# Reading an antibody interface on a DivIVA domain-containing protein

The antibody Fv in this tutorial covers a short helical stretch and the loop after it on a DivIVA domain-containing protein from Actinomadura. This surface mixes hydrophobic side chains, exposed backbone and glutamates.

Target sequence: MISQRLGPERVARLRAFESGSPPPFRIKMRGYDRLQVENYLRGIAELVGAENPVLEPAAFDIVIRGYDIKQVDAFLAPLRLPRN

Starting design: VH: QVQLVESGGGVVRPGRSLRLSCAASGFTFSLYSMNWVRQAPGKGLEWVAYIKYDGSKKYYRDSVKGRFTISRDDSKNTLYLQMNSLRTEDTAVYYCARAGLILRLGRIRDWGMDVWGLGTTVTVSS VL: DIVMTQSPLSLSVTPGEPASISCRSSQSLVDSDGYSELDWYLQKPGHSPQLLIYLASRRDSGVPDRFSGSGSGTEYTLKISRVEAEDVGVYYCMQALQFPYTFGQGTKLEIK

This is the structural model for those sequences.
């Protein structure tokens, strides 16, 4: 279950994002493409209740005025572990 | 325990109808696209039909178009195959199969058929 | 329709030895994102099919690492590094690039 891998705090942030809140990432002069990150987060949010989905590692483009790479990578880190 | 259980198979004469059901449990059925796959006695696997998770798209093999209808009822966690105008060549074990989910390039797609039922046997003979 | 052709159609293997099964498609199975839309399934005697490999080379959860898939374009291979008695059954490749999905004829694997 994605929800177990993320934990309740990250799930709550995904739900807030679905409800219209901005993602909890700083904007940097060089960072991940914001639309690409947001689309990935929407996909994860839809899959929170799914049984054992496959998550391809996202390859986000680095652009001017993108999301903080370190913060995005830290948020997604629990999903990069092997599936149980 | 993820599980798919088919029912509704039987012995019928050509030209008659049957409705197959596939009861899903152990997962959120409404997230998953579903397939029907059949296997005639002593033969290989043959894909029959597909329905998208939201019911918006349905696809059929040519030999069953116009005779078979795939449908789903998410409130009952059940997949259906309505089979009309049955022919002897429709004789097979019918499996329901769940498409796995993959997130790729920020989009959700289905891949493989990662969970299969036990099958229900349909025999069409005079 | 995309025609899938498997070879061999039957294979007898001594336990512990490798096995190799080929699958050829009548057209490329590479999608617009560069992924090969080719699955491998095993149907053990008396059982429903089970997924082994998806996207040509990726093992499904719980599939032993002695199974490996490779290939691209129109030619694909499933290899078993050391065949075990539990690997007996019929192996099918299937293309999922376009509807209708189509299977190969199957390859029956037996133990000598």
């Amino acid at each position: 279950m994605i929800s177990q891998r993320l934990g309740p705090e990250r799930v709550a942030r995904l739900r807030a994002f679905e409800s219209g809140s901005p993602p909890p990432f700083r904007i940097k002069m060089r960072g991940y493409d914001r639309l690409q990150v947001e689309n990935y987060l929407r996909g994860i949010a839809e899959l929170v209740g799914a049984e054992n989905p496959v998550l391809e590692p996202a390859a986000f483009d680095i652009v001017i005025r993108g999301y903080d790479i370190k913060q995005v990578d830290a948020f997604l880190a629990p999903l990069r572990l092997p599936r149980n | 325990q993820v599980q798919l259980v088919e029912s509704g198979g039987g012995v019928v004469r050509p030209g008659r109808s049957l409705r197959l059901s596939c009861a899903a449990s152990g997962f959120t059925f409404s997230l998953y696209s579903m397939n029907w796959v059949r296997q005639a006695p002593g033969k290989g696997l043959e894909w029959v039909a597909y329905i998208k998770y939201d019911g918006s798209k349905k696809y059929y093999r040519d030999s069953v178009k116009g005779r078979f209808t795939i449908s789903r009822d998410d409130s009952k966690n059940t997949l259906y195959l309505q089979m009309n105008s049955l022919r002897t060549e429709d004789t097979a074990v019918y499996y329901c199969a769940r498409a796995g989910l993959i997130l790729r390039l920020g989009r959700i797609r289905d891949w493989g058929m990662d969970v299969w039922g036990l099958g229900t046997t349909v025999t069409v003979s005079s | 329709d995309i025609v899938m052709t498997q070879s061999p159609l039957s294979l007898s293997v001594t336990p512990g030895e490798p096995a190799s099964i080929s699958c050829r498609s009548s057209q490329s199975l590479v999608d617009s994102d560069g992924y090969s839309e080719l699955d491998w399934y095993l149907q053990k005697p008396g059982h429903s099919p089970q997924l082994l490999i998806y996207l040509a080379s990726r093992r499904d959860s719980g599939v032993p690492d002695r199974f490996s898939g490779s290939g691209s374009g129109t030619e694909y291979t499933l290899k078993i590094s050391r065949v075990e008695a539990e690997d007996v059954g019929v192996y099918y490749c299937m293309q999922a690039l376009q509807f209708p999905y189509t299977f190969g004829q199957g390859t029956k694997l037996e133990i000598k």

HC and LC mark the antibody's heavy and light chains, each numbered sequentially. Every structure and binding effect described here comes from computation rather than measurement. Each design modifies the current lead, the best design so far.

## 1. LC R58K

Can lysine stand in for arginine in CDR-L2?

Result: The swap gives a predicted loss. LC R58 forms a salt bridge with target E56, while the variant cannot be placed reliably. Lysine keeps the charge, so arginine's reach or hydrogen-bonding geometry may matter.

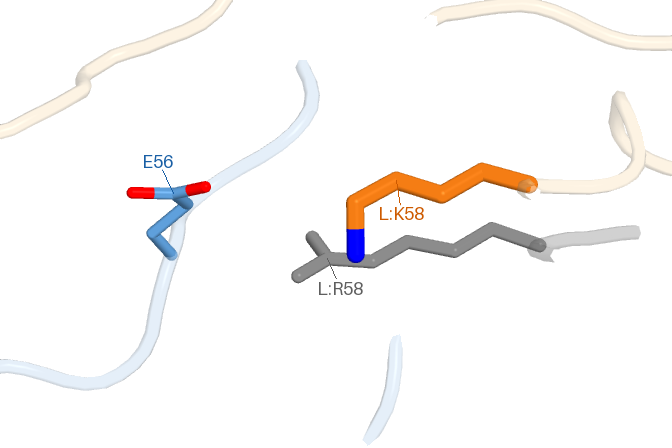
LC R58K beside target E56, with the old side chain gray, the new one orange and the target blue. In every panel, a dashed line is a polar contact in that particular model; only those that persist from model to model count as bonds in the text.

## 2. HC R98N and G106S

What happens when CDR-H3 takes two small polar side chains?

Result: Together they bring a predicted loss. In the current lead, HC R98 pairs with target E51, and HC G106 grazes target N39 and Y40. Removing the charge could be costly, but the new pose is uncertain and neither mutation is isolated.

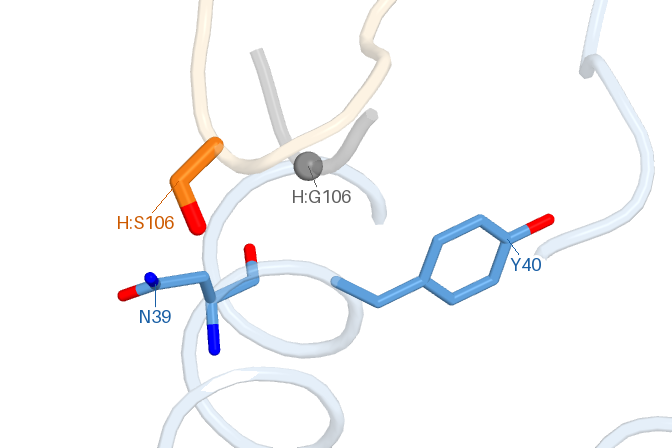
HC G106S, overlaid on the earlier pose, near target N39 and Y40.

## 3. HC L31Q and L103Q

Does glutamine suit these leucine sites in CDR-H1 and CDR-H3?

Result: A loss is predicted, with no dependable pose. HC L31 normally rests against target G49 and A50, and HC L103 nestles among target Y40, G43, I44 and L55. A polar amide may suit either nonpolar patch poorly.

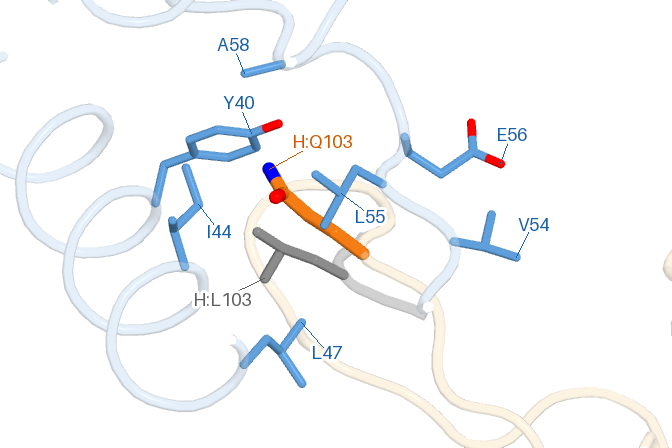
HC L103Q, overlaid on the earlier pose, among target residues including Y40, I44 and L55.

## 4. HC I108V

What does trimming one carbon from this CDR-H3 residue do?

Result: It yields a predicted gain, and this design becomes the current lead. Valine touches target G43, E46 and L47, just as isoleucine does. The contacts do not explain the gain, though a smaller side chain may sit more easily against the helix.

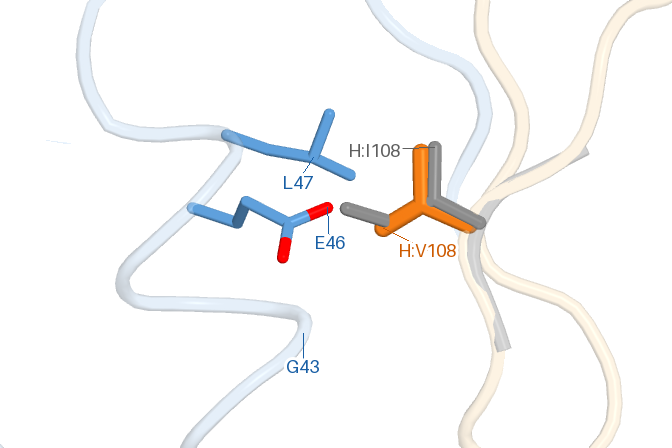
HC I108V against target G43, E46 and L47.

## 5. HC L101M

Is methionine interchangeable with leucine here in CDR-H3?

Result: The predicted loss is large. HC L101 leans on target L47 and makes a backbone hydrogen bond with target V54, whereas the variant's placement is unresolved. Both residues are hydrophobic, which suggests that leucine's branched shape matters.

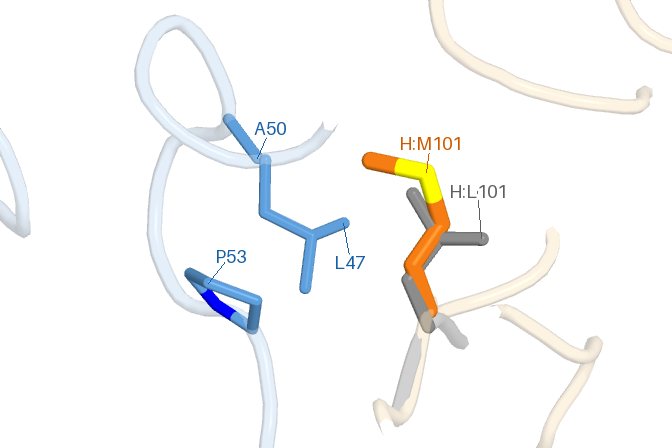
HC L101M near target L47, A50 and P53.

## 6. HC R98Y

How does tyrosine fare at the base of CDR-H3?

Result: This is a predicted loss, without a trustworthy pose. Neutral tyrosine cannot reproduce the salt bridge to target E51. The same holds for asparagine in design 2, so the positive charge is probably useful.

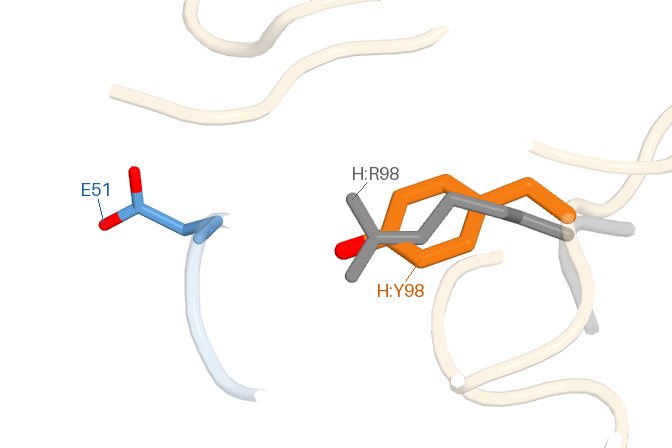
HC R98Y beside target E51.

## 7. HC W111Y

What follows from a smaller aromatic side chain in CDR-H3?

Result: A large predicted gain makes this the current lead. Either ring lies against target V54. Elsewhere, HC F27 gains contact with target E51, and LC Y54 loses contact with target V54. The smaller ring may let the interface settle differently.

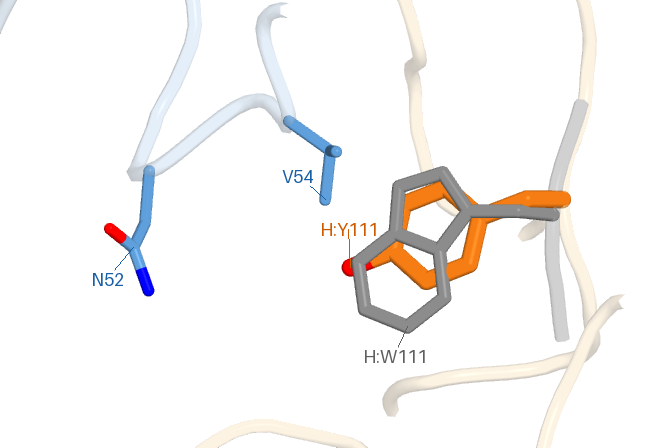
HC W111Y near target N52 and V54.

## 8. HC L103H

Can histidine take over from this CDR-H3 leucine?

Result: The design suffers a large predicted loss. HC L103 fills the space by target Y40, G43, I44 and L55 while its backbone hydrogen-bonds to target V54 and E56. The variant has no reliable pose, perhaps because a flat, polar ring fits that hydrophobic space badly.

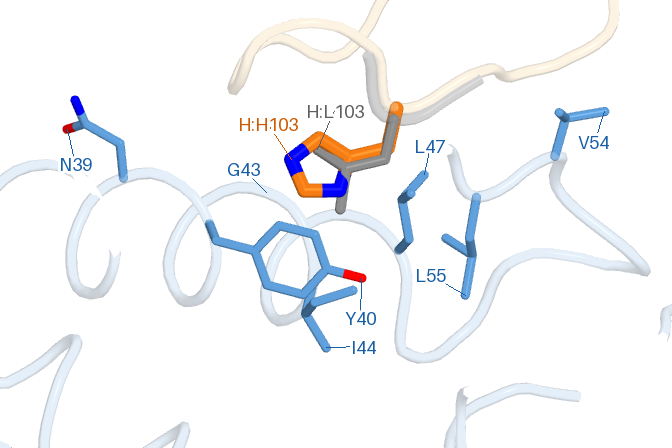
HC L103H among target residues including Y40, G43, I44 and L55.

## 9. HC L31V

What if this CDR-H1 side chain stays hydrophobic but gets shorter?

Result: Shortening it causes a predicted loss. Leucine touches target G49 and A50, but valine keeps only A50, apparently lacking the reach to cover both.

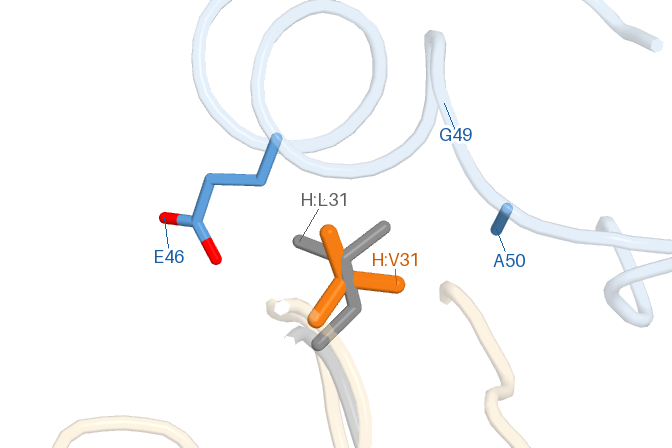
HC L31V near target E46, G49 and A50.

## 10. HC T28L and Y53N

How do leucine in CDR-H1 and asparagine in CDR-H2 work together?

Result: The pair earns a predicted gain, and both mutations enter the current lead. HC T28 hydrogen-bonds to the backbone of target G49, which leucine only brushes. HC position 53 makes no consistent target contact before or after. These contacts do not explain the gain, and neither mutation can be credited alone.

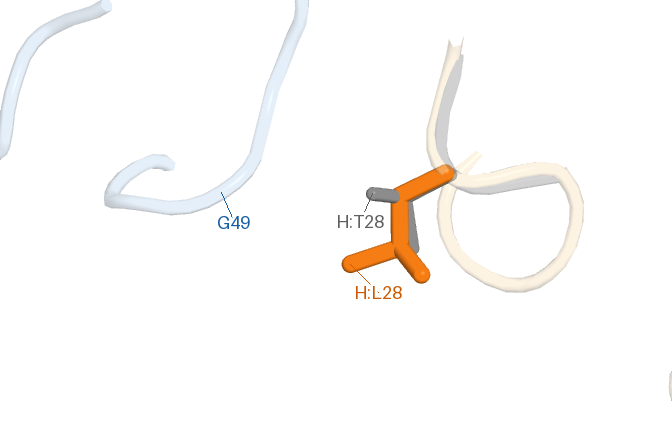
HC T28L beside target G49.

## 11. HC L101W

What does a broad aromatic ring do at this CDR-H3 site?

Result: It produces a large predicted loss. Leucine's contacts with target L47 and V54 give way to an uncertain pose. Taken with the methionine design, this suggests a site selective for shape, where extra hydrophobic area is no substitute.

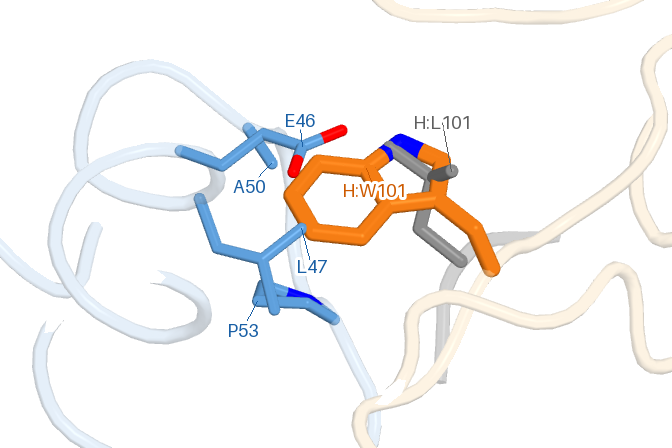
HC L101W, overlaid on the earlier pose, near target E46, L47, A50 and P53.

## 12. HC R104Y and LC R58Y

Can tyrosines replace arginines in CDR-H3 and CDR-L2?

Result: A large loss is predicted. HC Y104 still touches target E56, but LC Y58 loses the salt bridge to it and holds no lasting contact. HC Y32 also stops nestling against target A50, as does LC Y35 against target E56. Removing two positive charges around one glutamate is a plausible cause, though their shares are unknown.

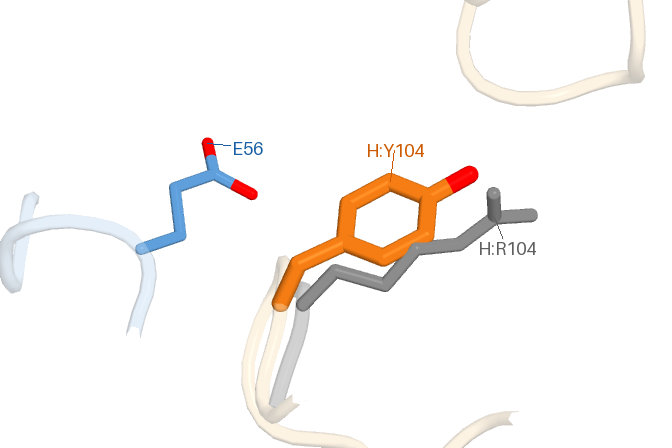
HC R104Y beside target E56.

## 13. HC L103R

Does a long, positively charged side chain suit this CDR-H3 position?

Result: Arginine brings a large predicted loss and no convincing pose. Leucine's neighbours, including target Y40, I44 and L55, are largely nonpolar, so burying a charge there is probably costly. The glutamine and histidine designs are consistent with this dislike of polarity.

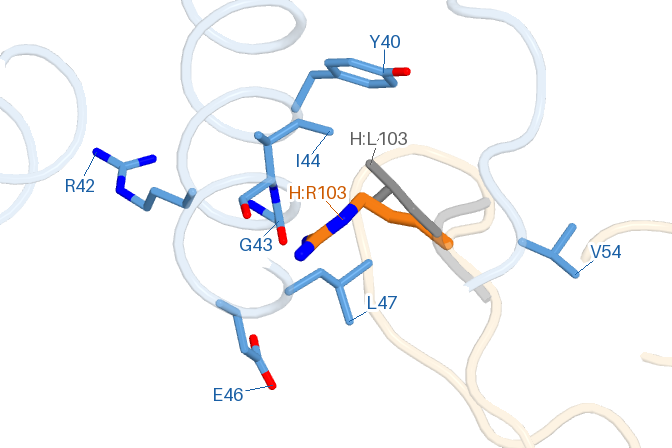
HC L103R, overlaid on the earlier pose, among target residues including Y40, G43 and I44.

## 14. HC L31S and V108L

What comes of shrinking a CDR-H1 residue while enlarging one in CDR-H3?

Result: The combination shows a large predicted loss, and its placement is unclear. Serine may give up leucine's coverage of target G49 and A50, while HC L108 may crowd target G43, E46 and L47, where valine sits. Either or both could be responsible.

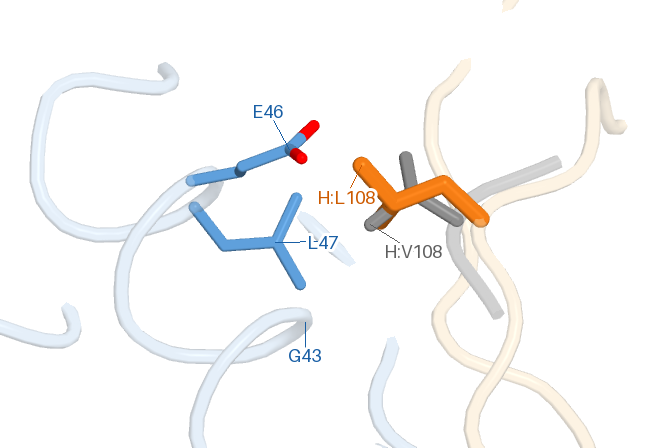
HC V108L against target G43, E46 and L47.

## 15. HC I102W

How does tryptophan compare with isoleucine here in CDR-H3?

Result: The outcome is a large predicted loss. Tryptophan keeps isoleucine's contact with target V54 and even adds a hydrogen bond to target E56. The contacts leave the loss unexplained, although the added bulk might strain the loop.

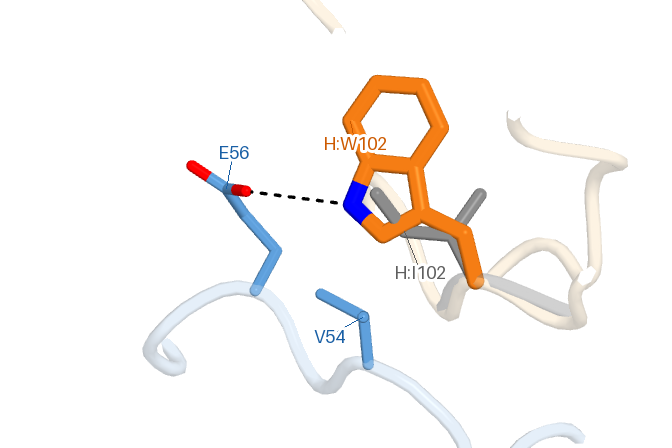
HC I102W near target V54 and E56.

## 16. HC F27R

What happens when a CDR-H1 phenylalanine becomes arginine?

Result: A predicted loss follows. Phenylalanine skims target E51, but arginine forms no salt bridge there and merely grazes target G49. HC L31 loses contact with target G49, and HC Y32 with target A50, hinting that the ring supports the shape of CDR-H1.

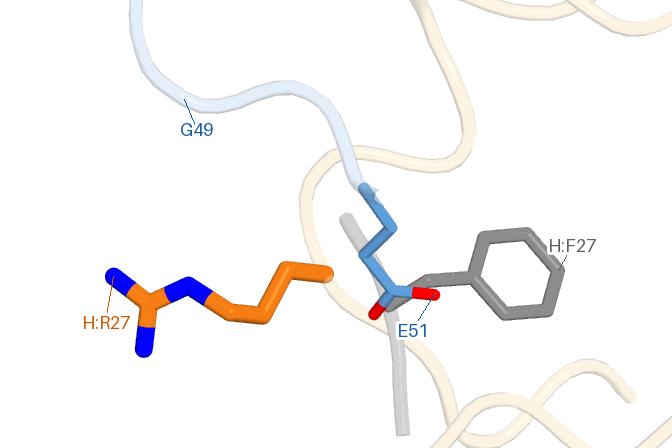
HC F27R near target G49 and E51.

## 17. HC L31A

Is a methyl group enough at this CDR-H1 position?

Result: Alanine registers a predicted loss. It maintains neither of leucine's contacts with target G49 and A50. As with valine, insufficient reach is the likely reason.

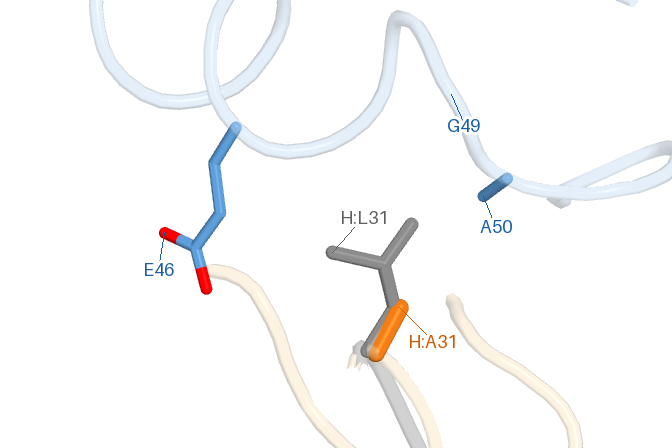
HC L31A near target E46, G49 and A50.

## What this target wants

The best overall is design 10, carrying HC T28L, Y53N, I108V and W111Y. It shows a large predicted gain over the start, with moderate confidence in the modelled interface.

Final design: VH: QVQLVESGGGVVRPGRSLRLSCAASGFLFSLYSMNWVRQAPGKGLEWVAYIKNDGSKKYYRDSVKGRFTISRDDSKNTLYLQMNSLRTEDTAVYYCARAGLILRLGRVRDYGMDVWGLGTTVTVSS VL: DIVMTQSPLSLSVTPGEPASISCRSSQSLVDSDGYSELDWYLQKPGHSPQLLIYLASRRDSGVPDRFSGSGSGTEYTLKISRVEAEDVGVYYCMQALQFPYTFGQGTKLEIK

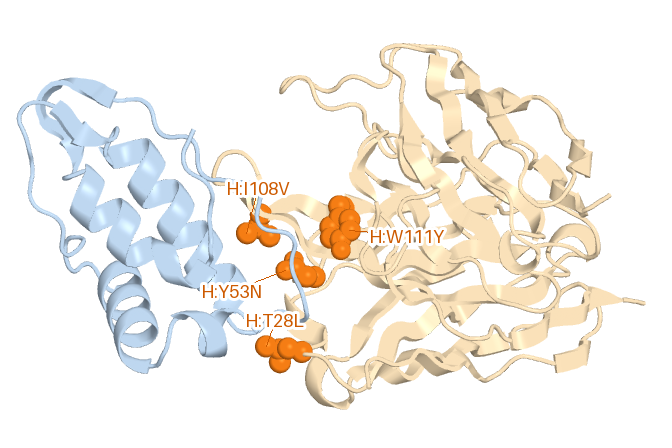
The final complex, with the target pale blue, the antibody pale orange and the mutated side chains as orange spheres.

The predictions favor a closely fitted hydrophobic CDR-H3. Leucines at HC 101 and 103 meet the target's nonpolar patch while their backbones hydrogen-bond to its loop. Valine is preferred to isoleucine at HC 108, against the helix, and tyrosine to tryptophan at HC 111, against target V54. In CDR-H1, HC L31 has the reach to span target G49 and A50. HC L28 and N53 are supported only as a pair.

Around this core, the predictions favor arginines at HC 98 and LC 58, forming salt bridges with target E51 and E56 respectively. They argue against replacing those arginines, putting polar or charged residues at HC 103, reshaping HC 101, shortening HC 31, or introducing tryptophan at HC 102 or arginine at HC 27.